# A helical minibinder against an ADF-H domain protein

The starting design is a helical minibinder of 80 residues that rests its second, third and fourth helices against an ADF-H domain-containing protein from Anaeramoeba flamelloides. Every structure and binding outcome here is computed, not measured.

Target sequence: MASCDLNEEIKEKLRKFSFSQAINSAMILKINRKENTVVVDRTIENASMEEFAKYMPDSVPRFILFSYKYVHDETDQYSRFSVPLLLIYFSPPTVQTYLNMVYTATKLTIMDQLKVAKVYDISSEEDMTTEWLRGKLKGYR

Starting binder: SSNSRMARAAASGDDEATEAVMEEVLEADEAGQPVDEEDVRWGVRFLFAKFTRRDLEALAETLKEKNPKGLMYRFLKRRL

Structure prediction before any mutation:
Amino acid sequence: MASCDLNEEIKEKLRKFSFSQAINSAMILKINRKENTVVVDRTIENASMEEFAKYMPDSVPRFILFSYKYVHDETDQYSRFSVPLLLIYFSPPTVQTYLNMVYTATKLTIMDQLKVAKVYDISSEEDMTTEWLRGKLKGYR
Amino acid sequence: SSNSRMARAAASGDDEATEAVMEEVLEADEAGQPVDEEDVRWGVRFLFAKFTRRDLEALAETLKEKNPKGLMYRFLKRRL
Repeated sequence: MASCDLNEEIKEKLRKFSFSQAINSAMILKINRKENTVVVDRTIENASMEEFAKYMPDSVPRFILFSYKYVHDETDQYSRFSVPLLLIYFSPPTVQTYLNMVYTATKLTIMDQLKVAKVYDISSEEDMTTEWLRGKLKGYR
Repeated sequence: SSNSRMARAAASGDDEATEAVMEEVLEADEAGQPVDEEDVRWGVRFLFAKFTRRDLEALAETLKEKNPKGLMYRFLKRRL
């Protein structure tokens, strides 16, 4: 398979992140093409979709694992929240075709490794907003 | 034996080198530039060895949009 296999180091990092359930914590992942490995690009505490947009490179994809605090009804002071683990795939249209194929195959490998609540694809930094994400999660649970 | 870049890369057993040639062949073909038909044949063979049919169907749609007259699209679609 052309997908990156996950080595033991990254598997442990993903496992710890997933089990932590840390509210609004995020991990931006990338593929090291020379080593054919998934690596952590950066970790973010108190993260937001708007902050991710600042870190998205030109013409290269990224994965975002986001332990997102989803408040179901923000108008209700008693509204419950959940902390779904989200996998967001950023791939702008300028990404080379073969590179996008390697990333999308690897996305499936990451999904197999983790129990993510939702997977979303984004092709534009302008779509990386809290409003967009909440629209995607409408009806979650 | 073949003088094709893809065939030589594949024979080397070096997947990293083969992927680099594959990227170049795809870019040239998408741009409508001349490509060696043998590179396309070996490229399609490489793609079927490395990707699922579902991934290759998505690739075919992408290639159709970028260059419906391209050899990569035509050869890939023929095998799907």

The interface centres on the target helix bearing Y98 and M101. Binder residues E19, M22, E23, L26, F46 and F51 gather around target Y98, while binder L59 rests on target M101. Binder E30 and K66 hydrogen-bond to target T97, and binder E19 forms a salt bridge with target R33.

Each design mutates the template, meaning the best binder so far, and is compared with it.

## Around target Y98, R33 and the N-terminus

The first mutation is E19K, in helix 2, where the glutamate pairs with target R33 and both packs against and hydrogen-bonds to target Y98. E19K is predicted to weaken binding severely and is dropped. No reliable pose emerges, but a lysine facing an arginine would plausibly turn attraction into repulsion.

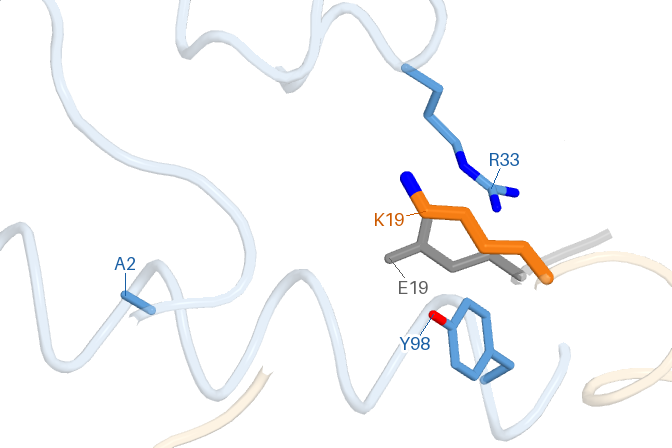
E19K near target A2, R33 and Y98, with the old side chain in gray, the new one in orange and target residues in blue. These views use one predicted model apiece and draw its polar contacts as dashes; only those that persist from model to model count as bonds in the text.

K50V alters a helix 3 residue whose backbone hydrogen-bonds to that of target A2. The model reports essentially unaltered binding, so the template stands. Valine keeps the bond, which needs no particular side chain, and adds packing against A2 to no clear benefit.

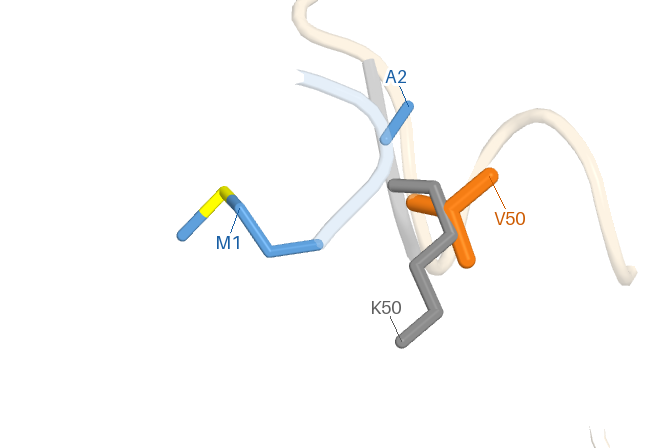
K50V beside target M1 and A2.

The next design combines E19L, F51I, D55N and L59P. Binder E19 engages target R33 and Y98, and the loop residue F51 lies against target A2, Y98, M101 and A105. In helix 4, D55 grazes target A105 and L59 contacts target M101. Together the mutations appear to impair predicted binding badly, leaving no dependable pose. A lost salt bridge and a proline within a helix are both suspects, though I cannot separate them.

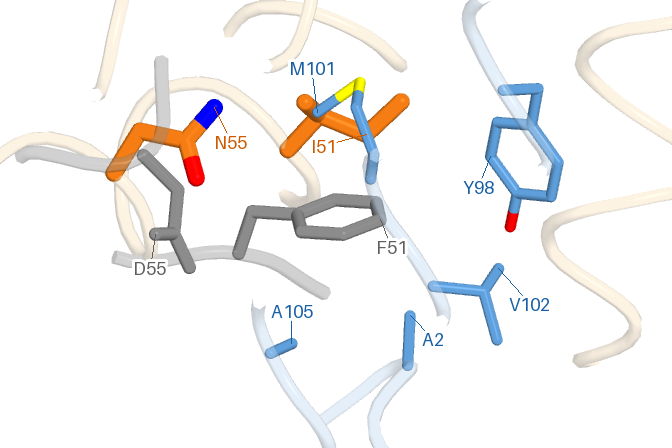
F51I and D55N, laid onto the template's pose, with target A2, Y98, M101, V102 and A105.

E19D, L26E, F51E and K66A change binder residues around target Y98, along with the lysine that bonds to target T97. The set greatly weakens computed binding, and the binder cannot be placed with confidence. Putting carboxylates where leucine and phenylalanine covered nonpolar surface is probably costly, but no single mutation can be blamed.

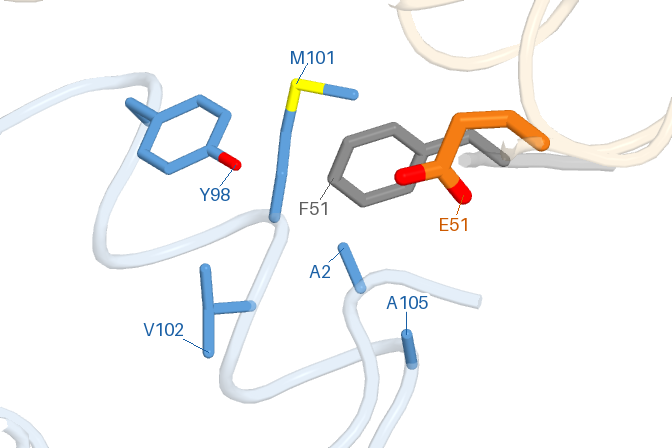
F51E, laid onto the template's pose, with target A2, Y98, M101, V102 and A105.

L26A shortens a helix 2 leucine that leans on target Y98. The model returns heavily impaired binding. There is no trustworthy pose to inspect, but alanine is presumably too small to cover the ring.

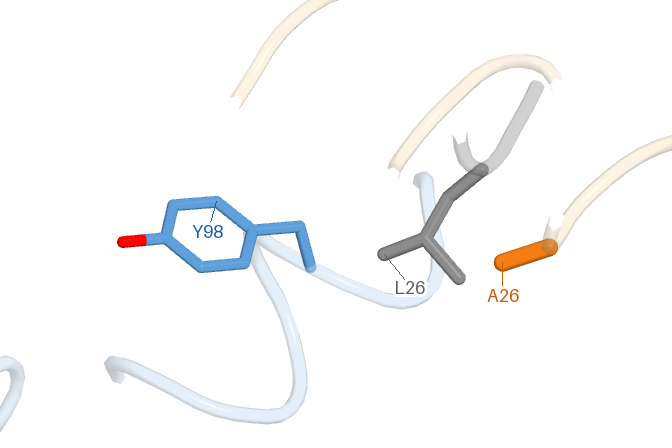
L26A next to target Y98.

E19L now comes alone, replacing the binder's partner for target R33 and Y98. In the prediction it appears to impair binding severely, and the pose becomes uncertain. Leucine can pack but offers neither a salt bridge nor a side-chain hydrogen bond, so losing the acid seems damaging even without adding a positive charge.

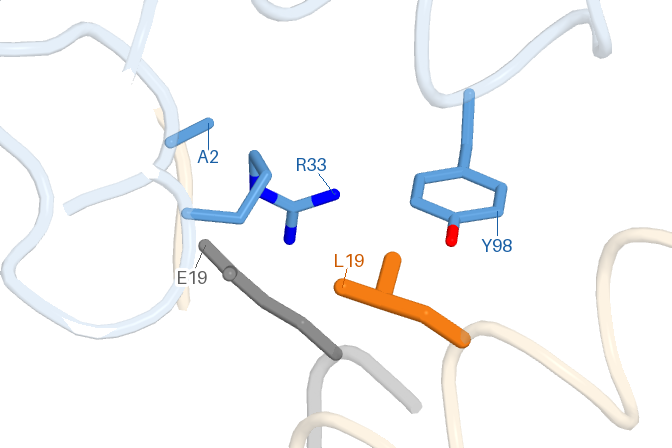
E19L with target A2, R33 and Y98.

E19M comes with E27N, E30A and K50I. Besides the link to target R33 and Y98, these involve binder E27, which brushes target Q96, and binder E30 and K50, bonded to target T97 and A2 respectively. The combination is expected to weaken binding greatly, so the starting design remains the template. No convincing pose is found; losing the acid at position 19 could suffice, though the other mutations may contribute.

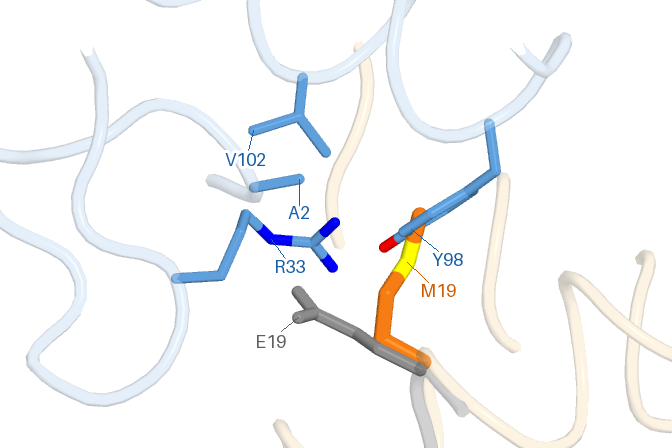
E19M, laid onto the template's pose, with target A2, R33, Y98 and V102.

E16D shortens a helix 2 acid that has no lasting contact with the target. Modelled binding comes out about the same, and the mutation is not kept. Aspartate preserves the charge and likewise finds no stable partner.

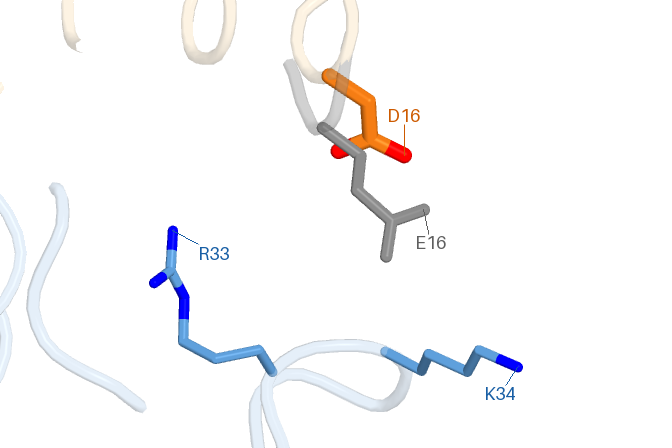
E16D with target R33 and K34.

## Along target T97 to T109, and the binder's periphery

T62Y puts an aromatic ring on helix 4, where threonine makes no consistent target contact. It appears to improve predicted binding greatly, and this design becomes the template. The tyrosine lies against target T97 and N100, probably covering surface that threonine could not reach. The gain comes even though binder E19 loses its hydrogen bond to target Y98.

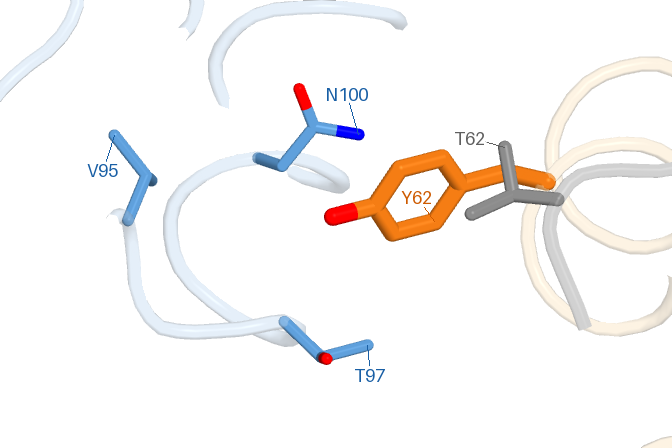
T62Y with target V95, T97 and N100, the old binder laid onto the new pose.

R45A removes a helix 3 arginine that does not steadily touch the target. It is predicted to weaken binding, so R45 stays. Alanine makes no steady contact either, and the interface does not explain the loss.

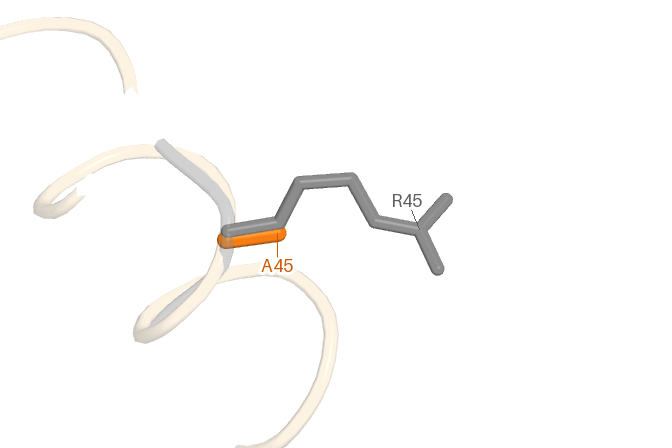
R45A, with no target residue close enough to draw.

D55Q replaces a helix 4 aspartate that, in this template, rests on target A105. The model gives improved binding, and Q55 joins Y62 in the template. Glutamine still packs there, and now hydrogen-bonds to target S3, T109 and the backbone of A105. Its extra reach and its amide, which can donate hydrogen bonds, likely explain the gain. Nearby contacts shift too: binder L47 meets target M101, while binder F51 leaves target A2 and M101.

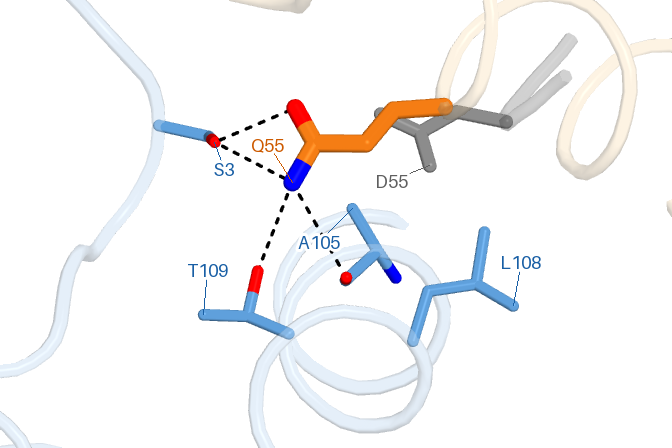
D55Q with target S3, A105, L108 and T109.

F75L changes a helix 5 residue with no regular target contact. It appears to have no real effect on computed binding and is not carried forward. Leucine also stays clear of the target.

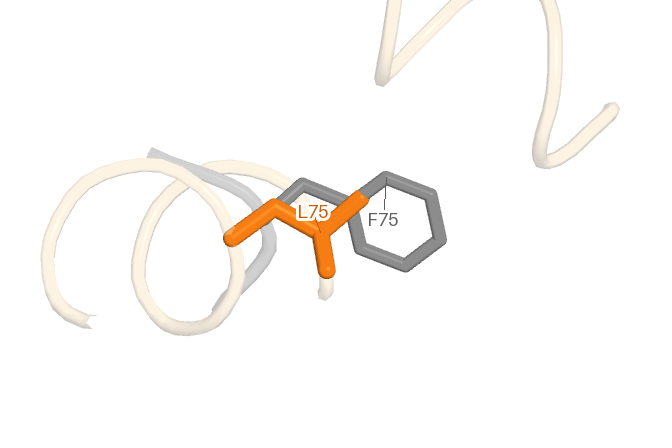
F75L, with no target residue within drawing range.

## The surface around target M101 and Y98

The next design carries E19D, V44L, F46K and L59I. Binder E19 pairs with target R33 and, like binder F46, contacts target Y98. Binder L59 covers target M101 and T104, while binder V44 has no stable partner. The set strengthens predicted binding, and all four mutations enter the template.

Binder D19 keeps the salt bridge and regains the hydrogen bond to target Y98, against which binder K46 also packs. Binder I59 retains target M101, and binder L44 remains out of contact. No mutation can take individual credit, but aspartate is evidently acceptable at position 19, which suggests that the earlier design containing E19D suffered from its other changes.

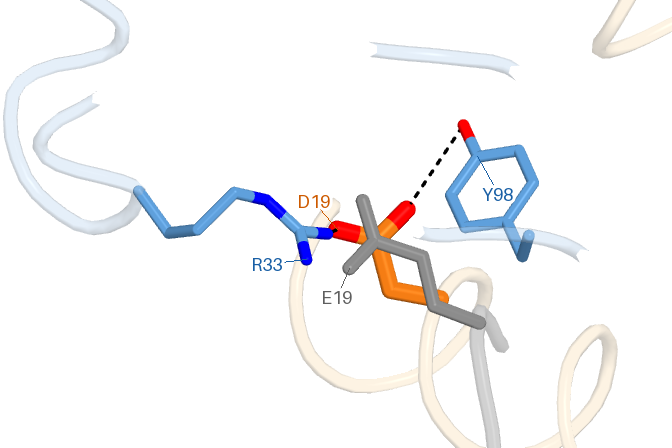
E19D with target R33 and Y98.

I59F enlarges the helix 4 residue sitting on target M101. The model reports impaired binding, so I59 stays. Phenylalanine reaches target A105 as well as M101, but binder L26 loses target M101, binder F51 loses target V102, and binder K50 loses its backbone bond to target S3. The ring may be pushing its neighbours out of position.

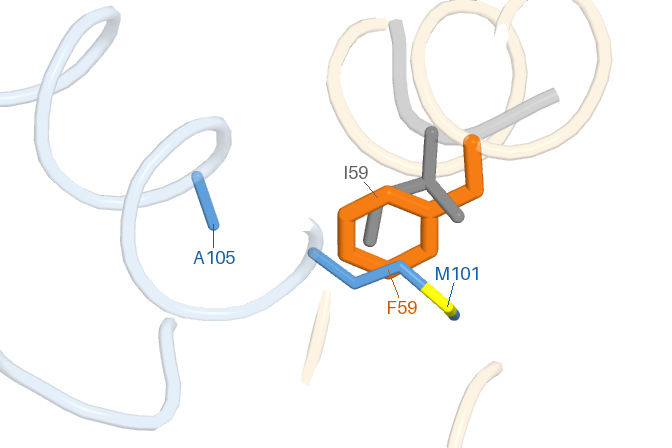
I59F with target M101 and A105.

D19E, Q55D, I59L and Y62T restore four starting residues. In the template, D19 engages target R33 and Y98, Q55 meets target A105, L108 and T109, I59 touches target M101, and Y62 spans target T97, N100 and M101. The reversions appear to impair modelled binding severely and are discarded. Binder E19 and L59 keep their positions' contacts, whereas D55 loses the hydrogen bonds and T62 only skims target T97. The salt bridge from binder R54 to target D112 also goes. Given the earlier single mutations, positions 55 and 62 are the likeliest causes.

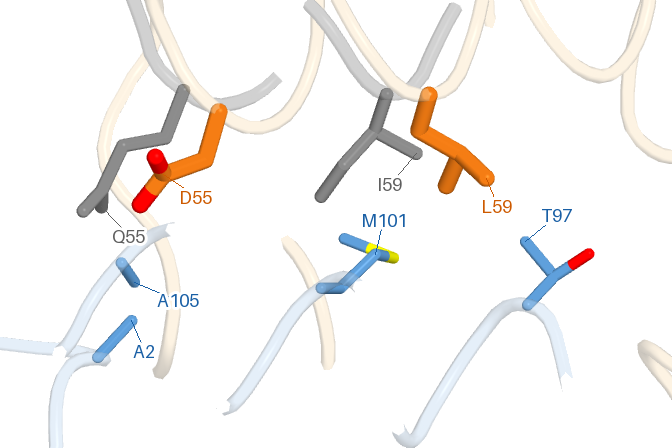
Q55D and I59L with target A2, T97, M101 and A105, the old binder laid onto the new pose.

Another design combines E16L, E30K, I59A and L63I. Binder E16 just reaches target K34, binder E30 hydrogen-bonds to target T97, and binder I59 and L63 both rest on target M101. The set is predicted to weaken binding greatly and is dropped. Binder L16 has no settled contact, K30 loses the hydrogen bond, and I63 hardly meets the target. Binder A59 still touches target M101, but binder L26 and Y62 no longer do. Thinner packing around the methionine and the lost bond may both matter.

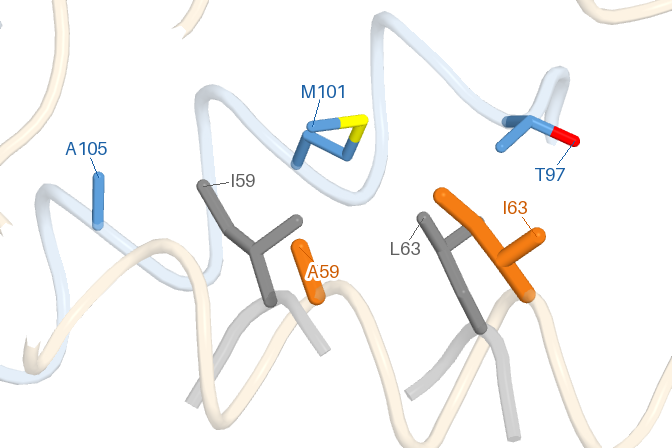
I59A and L63I with target T97, M101 and A105.

L47I reshapes a helix 3 side chain in glancing contact with target Y98 and M101. The model shows practically unaltered binding, and the template keeps L47. Isoleucine settles against target M101 as binder L26 loses it, perhaps an even trade.

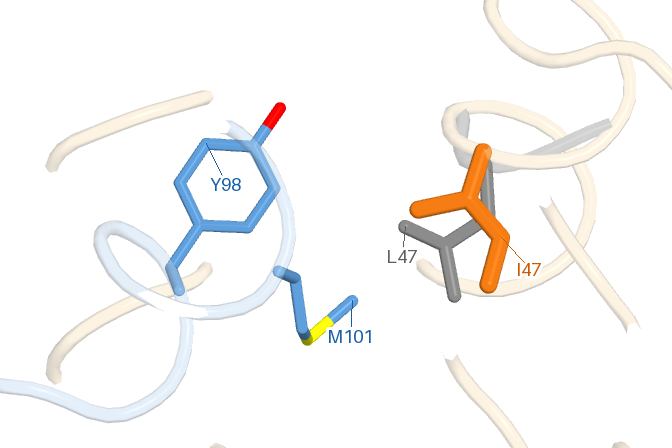
L47I with target Y98 and M101.

## The whole interface

The best design carries E19D, V44L, F46K, D55Q, L59I and T62Y. It is predicted to bind far better than the start, with a confidently modelled interface.

Final binder: SSNSRMARAAASGDDEATDAVMEEVLEADEAGQPVDEEDVRWGLRKLFAKFTRRQLEAIAEYLKEKNPKGLMYRFLKRRL

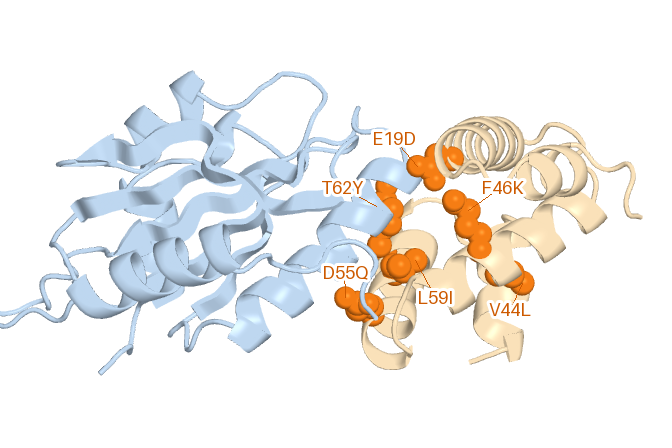
The final complex, with the target in pale blue, the binder in pale orange and side chains that differ from the start as orange spheres.

The predictions favor a binder that encloses target Y98 and M101 and secures polar contacts on either side. Binder position 19 calls for an acid, glutamate or aspartate, facing target R33, and position 26 for a hydrophobic side chain with leucine's bulk. The clearest gains lie on helix 4: tyrosine at 62, against target T97, N100 and M101, and glutamine at 55, hydrogen-bonding to target T109 and the A105 backbone. Leucine or isoleucine suits binder position 59. Binder E30, F51, L63 and K66 also line the interface, but were mutated only in combinations, so their individual needs are less certain.

The same predictions argue against lysine or a nonpolar residue at binder position 19, alanine at 26 and phenylalanine at 59. They also favor keeping binder R45, although no target contact explains why.